An aspartate lying beside a patch of leucine and isoleucine side chains marks this largely helical site on RecO, a bacterial DNA repair protein. All structures and binding outcomes here come from computation, and none has been measured.

Target: MSAKGRFLILRRFRAGDCDLMVKAYSPYGLVKLFVSEGLLPERGFLGYMEPFNLLYAVYNQSGDVLFLKDIIEVDFFSYLCFRDYSAYLWMNSLVSFVERWFVQYDPELFNMLINYLRLNPKNRAVLLIKFKLESLKRLGLYKEDIFDKKLIKIAKIIAEEDKLIKLERLKINIKDILELDTAIDSHLSNSL

Starting minibinder, 63 residues: MSKVEKLVRKMIRNGYTPEEIEEYLKEEGYSEKEMKIARKGIKKYLKTGFLPYYFFFFKKYLN

Predicted complex (target, then binder):
Amino acid sequence: MSAKGRFLILRRFRAGDCDLMVKAYSPYGLVKLFVSEGLLPERGFLGYMEPFNLLYAVYNQSGDVLFLKDIIEVDFFSYLCFRDYSAYLWMNSLVSFVERWFVQYDPELFNMLINYLRLNPKNRAVLLIKFKLESLKRLGLYKEDIFDKKLIKIAKIIAEEDKLIKLERLKINIKDILELDTAIDSHLSNSL
Amino acid sequence: MSKVEKLVRKMIRNGYTPEEIEEYLKEEGYSEKEMKIARKGIKKYLKTGFLPYYFFFFKKYLN
Repeated sequence: MSAKGRFLILRRFRAGDCDLMVKAYSPYGLVKLFVSEGLLPERGFLGYMEPFNLLYAVYNQSGDVLFLKDIIEVDFFSYLCFRDYSAYLWMNSLVSFVERWFVQYDPELFNMLINYLRLNPKNRAVLLIKFKLESLKRLGLYKEDIFDKKLIKIAKIIAEEDKLIKLERLKINIKDILELDTAIDSHLSNSL
Repeated sequence: MSKVEKLVRKMIRNGYTPEEIEEYLKEEGYSEKEMKIARKGIKKYLKTGFLPYYFFFFKKYLN
């Protein structure tokens, strides 16, 4: 059955000699998209199958694998990190979280991810915690008691602040960021 | 996985640069043996999706 859909590429890897398998976030959740002969230049897809690109594509489904047939449109978000190492670190951090935890499709999570990919913040660690807390809210999993009492105030400040300028100014030490991150990951591991 | 490698992975996932990670580990008193493990981990966890392949392929199509 041939259909059309949007795929935000998270990772790609070789499948066999000349084929690609692409891990993407899509209306079907986290999916694997098979790209026959994707490594061959004559197939014409080499630049399109990069992490962070948003594909609008024609595909067939066979079991739990989707087979790419054609590309209708590409938003090249990968261009945002061209020669910009900081932007790459930011975008990689986002998709690493998505790959681990965004199993089901949620259109608000999808749109939020697209908006966050474009941010390229200077305060990456704080903005990443913000993204994760917003993800928990949309998953119905947010609660303050996943944090130690000394961290609840920090988590609440981040979770409730919506202005980018204010989030960029927050000074939170590395140990507190790592403890917040650990608590979020533990909560997700226990809840999903 | 060692404690240091797990920490490096977590710091990479939180958007810290290799330079920030090494500086933090030195300030926290990690040994040179642990620093070698950390540098290996930094290379490992930045490698996935990292730009050498993207830059190479993309430059070809842009030119």

Each mutant carries one change to the binder and is compared with the incumbent, the best design so far.

## Mutant 1: E20N

The binder's Glu20, in its second helix, grazes the target's Arg124. Is E20N positive, negative or null for affinity?

Prediction: Negative, most likely. Asn20 makes no lasting contact with RecO. Removing a negative charge near the arginine probably costs some attraction.

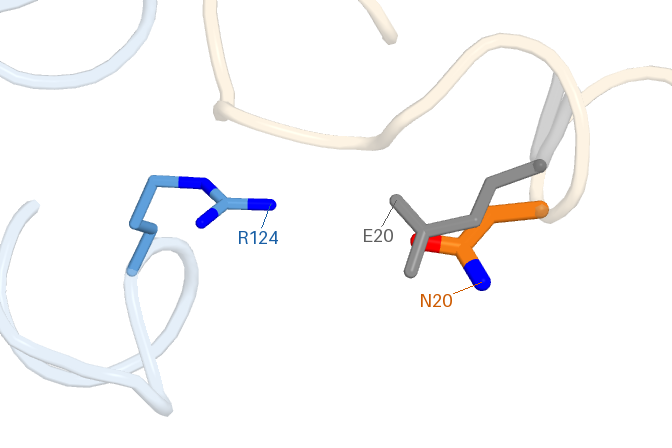
E20N beside the target's Arg124, with the old side chain gray, the new one orange and target residues blue. Dashes in these pictures mark polar contacts in a single prediction; some don't hold up in repeat predictions, and the text doesn't count them.

## Mutant 2: Y24Q

In the same helix, Tyr24 rests against the target's Ile174 and Lys175. Would Y24Q compromise the binder's hold?

Prediction: Yes, probably severely. Gln24 touches only Ile174, the binder repositions, and its Glu28 loses a salt bridge to the target's Lys175. The broad ring seems to brace this edge of the interface.

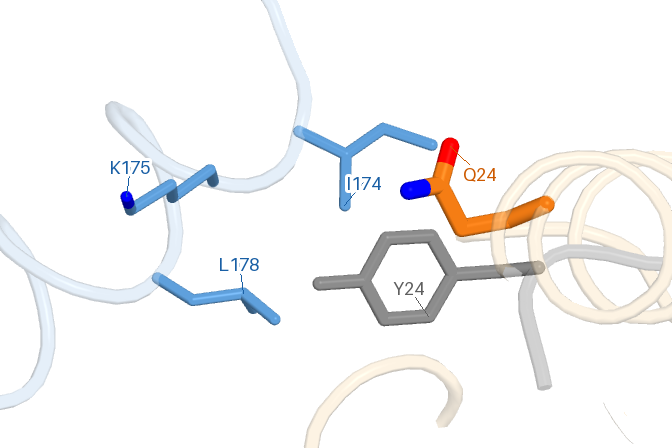
Y24Q with the target's Ile174, Lys175 and Leu178.

## Mutant 3: Y54R

The binder's loop residue Tyr54 hydrogen-bonds to the backbone of the target's Ser78. Does Y54R raise, lower or preserve binding?

Prediction: It lowers it. Arg54 finds no stable partner, suggesting that a flexible, charged chain is a poor substitute for a ring here.

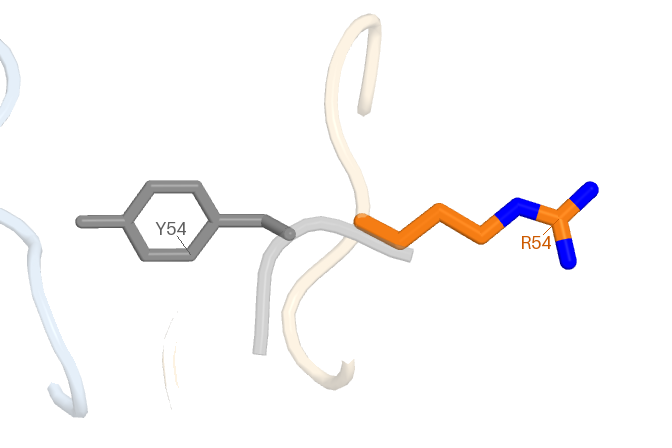
Y54R, with the old binder overlaid on the new pose and no target residue near enough to draw.

## Mutant 4: N14D

Asn14, in the binder's first helix, touches the target's Leu128 and Asp181 and hydrogen-bonds to the latter. How does N14D affect the thermodynamic favourability of binding?

Prediction: It goes down. Asp14 gains a salt bridge to the target's Lys132, but loses the hydrogen bond and sits close to Asp181, and the pose moves. Repulsion between the two acids probably outweighs the new pairing.

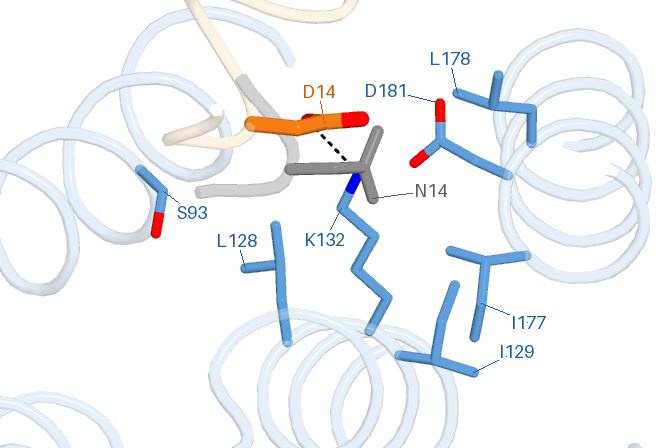
N14D among target residues including Leu128, Lys132 and Asp181.

## Mutant 5: K10R

Also in the first helix, Lys10 lies against the target's Leu178, forms a salt bridge with Asp181 and hydrogen-bonds to Thr182. Does K10R raise binding?

Prediction: It doesn't; binding is about flat, and the incumbent stays. Arg10 keeps those interactions and adds a salt bridge to the target's Asp185. Extra charge pairing apparently earns little here.

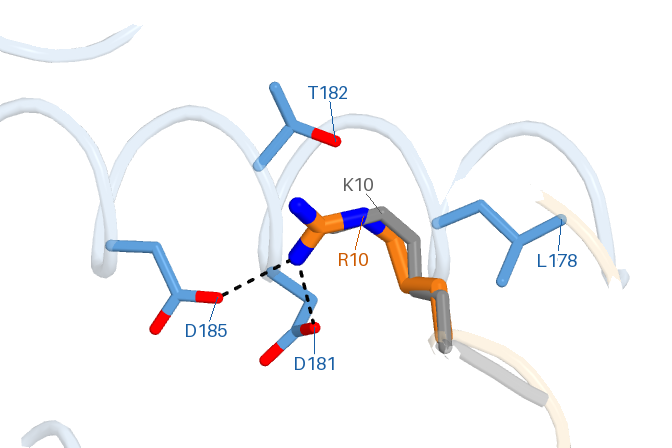
K10R with the target's Leu178, Asp181, Thr182 and Asp185.

## Mutant 6: Y54N

Y54N puts a small amide in place of the tyrosine bonded to the target's Ser78 backbone. Is it positive, negative or null for affinity?

Prediction: Most likely negative. Asn54 only brushes the target's Glu50. It is probably too short to make the old bond and offers little surface for packing.

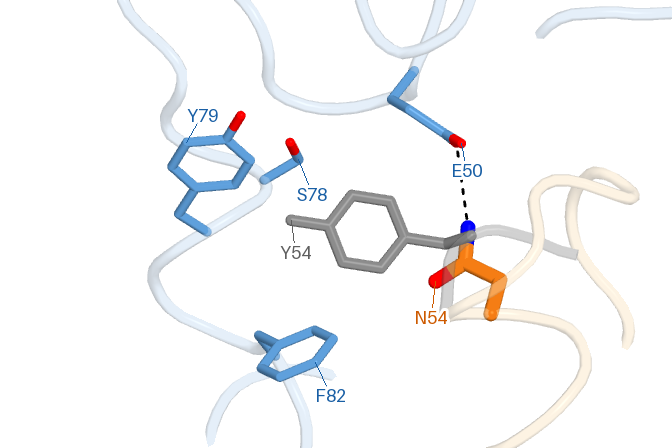
Y54N with the target's Glu50, Ser78, Tyr79 and Phe82.

## Mutant 7: E20L

E20L turns the glutamate that skims the target's Arg124 into a hydrophobic residue. Would it compromise the binder's hold?

Prediction: Yes, and probably by a lot. Leu20 reaches the target's Ile174, while the binder's Arg13 loses contact with the target's Arg100. As with asparagine, the missing charge may matter, though the contacts leave the size of the drop unexplained.

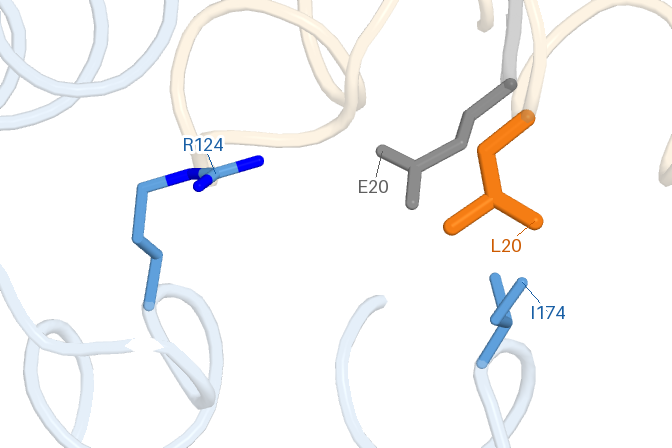
E20L with the target's Arg124 and Ile174.

## Mutant 8: Y45H

Tyr45, in the binder's third helix, makes only glancing contact with the target's Asn92. Does Y45H raise, lower or preserve binding?

Prediction: It roughly preserves it, so the change is not kept. His45 has no persistent target contact, and although the pose shifts, this side chain appears to be peripheral.

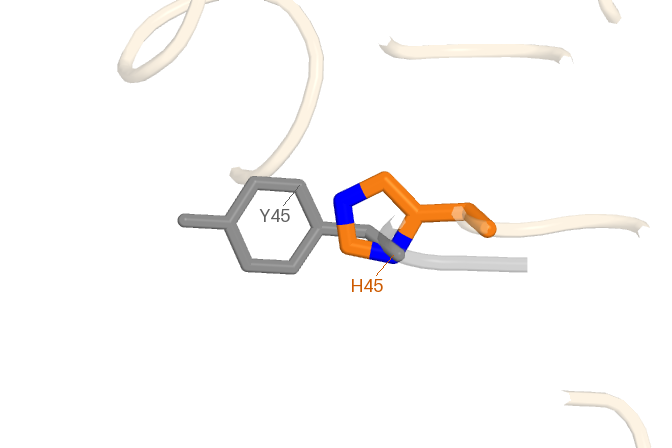
Y45H, with no target residue near enough to draw.

## Mutant 9: Y54H

Y54H gives the binder a smaller ring where Tyr54 bonds to the target's Ser78 backbone. What happens to the favourability of binding?

Prediction: It is essentially unaffected, and tyrosine stays. His54 hydrogen-bonds to the backbone of the target's Cys81 and nestles against Cys81 and Phe82. Taken with arginine and asparagine, this suggests the position suits an aromatic ring that can donate a hydrogen bond.

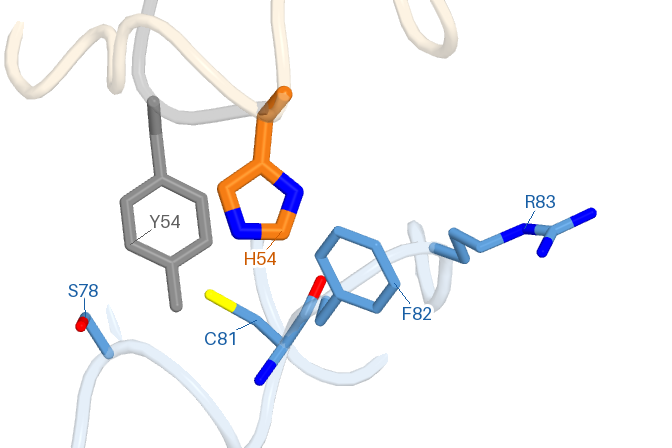
Y54H with the target's Ser78, Cys81, Phe82 and Arg83, the old binder overlaid on the new pose.

## Mutant 10: K10Q

K10Q removes the charge from the lysine that meets the target's Leu178, Asp181 and Thr182. Does it raise binding?

Prediction: It does, and this mutant becomes the incumbent. Gln10 still lies against Leu178 and hydrogen-bonds to its backbone, as well as to Asp181 and Thr182. A neutral amide, able to both donate and accept hydrogen bonds, seems to fit better than either positive side chain.

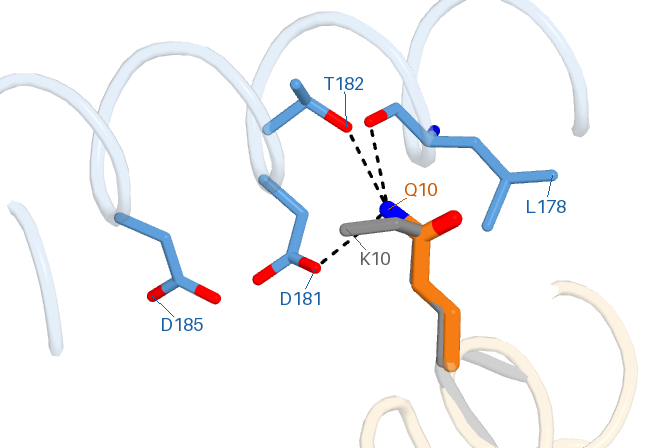
K10Q with the target's Leu178, Asp181, Thr182 and Asp185.

## Mutant 11: T17A

Thr17, in the loop after the binder's first helix, lightly touches the target's Leu89 and Arg124 in the incumbent. Is T17A positive, negative or null for affinity?

Prediction: Positive, most likely, and it is kept alongside K10Q. Ala17 itself makes only faint contacts, but the binder resettles: its Asn14 gains a hydrogen bond to the target's Lys132, and its Glu19 gains one to the target's Tyr85. The smaller side chain may make room for this fit.

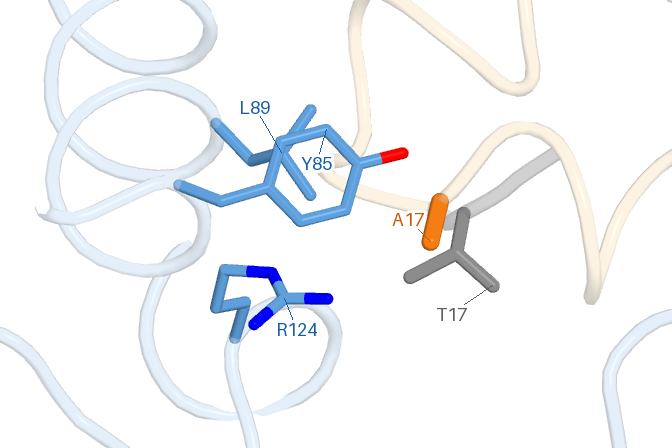
T17A with the target's Tyr85, Leu89 and Arg124.

## Mutant 12: L51D

Leu51, in the loop after the binder's third helix, just reaches Arg12 on a target strand. Would L51D compromise the binder's hold?

Prediction: Unlikely; the hold probably tightens, and L51D joins the incumbent. Asp51 forms a salt bridge with Arg12, touches the target's Pro51 and hydrogen-bonds through its backbone to the target's Tyr88. The pose adjusts, and the binder's Gly49 gains a backbone bond to the target's Asn92. Giving the arginine an acidic partner likely anchors the loop.

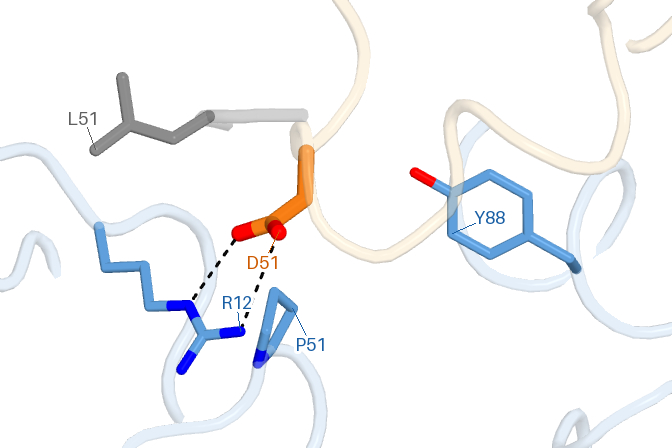
L51D with the target's Arg12, Pro51 and Tyr88, the old binder overlaid on the new pose.

## Mutant 13: A17V

The binder's Ala17 now sits against the target's Tyr85. Does A17V raise, lower or preserve binding?

Prediction: It lowers it sharply. Val17 adds contact with the target's Leu89, but the binder's Arg13, Asn14 and Gly49 lose contacts with the target's Arg100, Leu128 and Asn92, respectively. Branched like threonine, valine probably acts as a wedge.

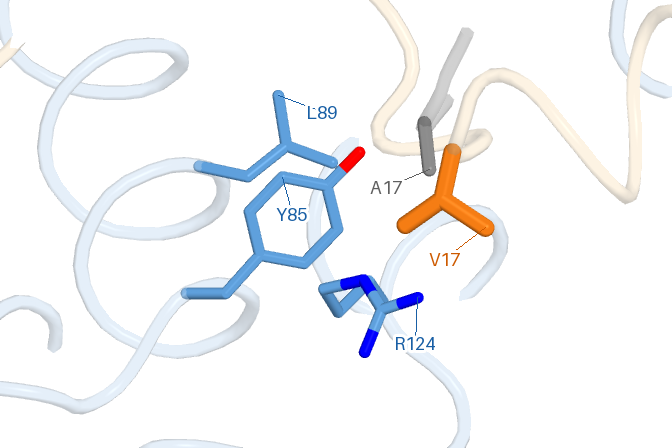
A17V with the target's Tyr85, Leu89 and Arg124.

## Mutant 14: F57V

Phe57, in the binder's fourth helix, lies across the target's Arg83, Asp84, Tyr85 and Tyr88. How does F57V affect the favourability of binding?

Prediction: It goes down. Val57 retains only Tyr85, and the binder's Gly49 loses its bond to the target's Asn92. Valine is hydrophobic but apparently too small to cover this surface.

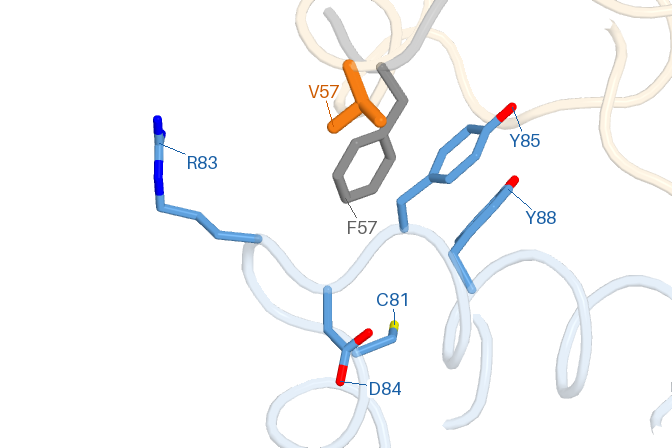
F57V with the target's Cys81, Arg83, Asp84, Tyr85 and Tyr88.

## Mutant 15: F57H

F57H places a polar ring where Phe57 covers the target's Arg83, Asp84, Tyr85 and Tyr88. Does it raise binding?

Prediction: It doesn't; it lowers it. His57 holds no steady contact, the pose moves, and the binder's Phe50 leaves the target's Leu89 and Asn92. The position seems to need both size and hydrophobicity.

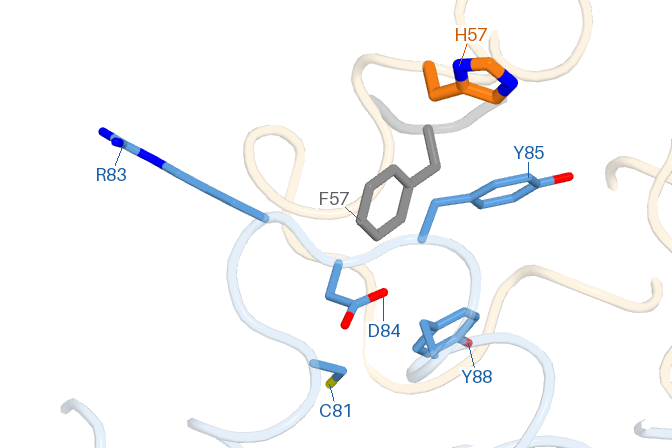
F57H with the target's Cys81, Arg83, Asp84, Tyr85 and Tyr88.

## Mutant 16: Y16N

The binder's loop residue Tyr16 tucks against the target's Ala125, Ile174 and Ile177. Is Y16N positive, negative or null for affinity?

Prediction: Probably negative. Asn16 gives up those contacts and merely grazes the target's Leu89. A short polar side chain presumably leaves the hydrophobic patch unfilled.

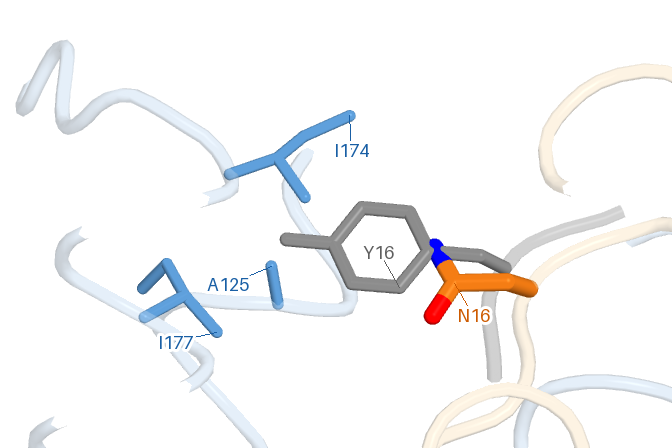
Y16N with the target's Ala125, Ile174 and Ile177.

## Mutant 17: A17E

A17E puts an acid where the binder's Ala17 meets the target's Tyr85. Would it compromise the hold?

Prediction: Yes, likely severely. Glu17 forms a salt bridge with the target's Arg124, but the binder's Glu20 loses its own to that arginine. The hydrogen bonds gained with T17A also vanish. Threonine, valine and glutamate all trail alanine, pointing to limited room.

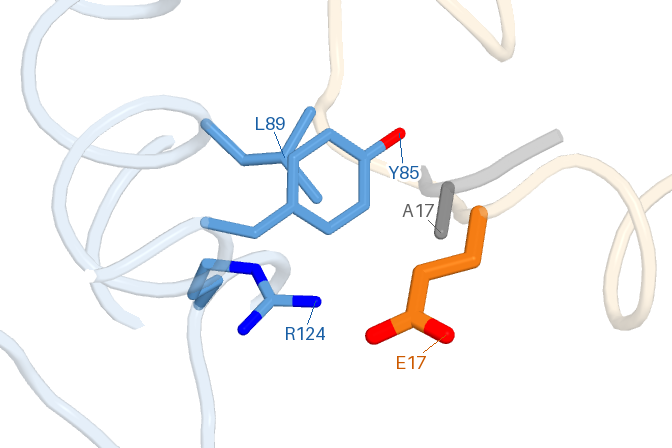
A17E with the target's Tyr85, Leu89 and Arg124.

## The resulting design

The best design overall is K10Q/T17A/L51D. It is predicted to bind far better than the start, and its interface is modelled with confidence.

Final sequence: MSKVEKLVRQMIRNGYAPEEIEEYLKEEGYSEKEMKIARKGIKKYLKTGFDPYYFFFFKKYLN

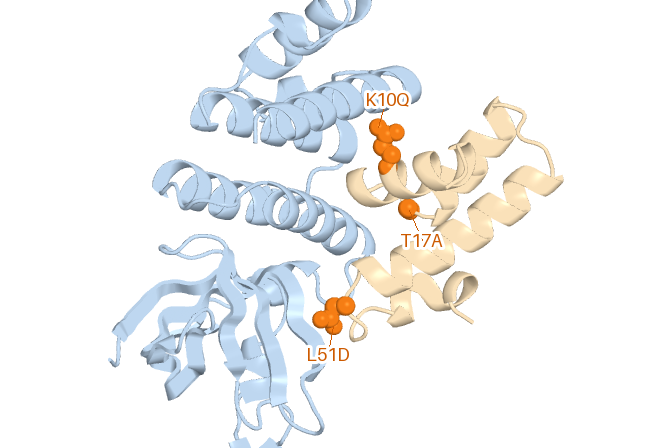
The final complex, with RecO pale blue, the binder pale orange and the changed side chains as orange spheres.

## What RecO wants from a binder

The predictions favor large aromatic side chains at the binder's main packing positions: Tyr16 on the target's Ala125, Ile174 and Ile177, Tyr24 on Ile174, and Phe57 across the stretch from Arg83 to Tyr88. The binder's Phe50 and Phe58, never varied, also cover the target's Tyr88 and Leu89. At binder position 54, tyrosine and histidine serve about equally.

Among polar contacts, they favor neutral amides at binder positions 10 and 14, facing the target's Asp181, and acids at 20 and 51, facing its Arg124 and Arg12. Position 17 does best with a side chain as small as alanine's.

They disfavor bulk at binder position 17, an acid at 14, loss of the charge at 20, and smaller or more polar replacements at 16, 24 and 57. A new salt bridge is no guarantee of a predicted gain, especially when it displaces existing contacts.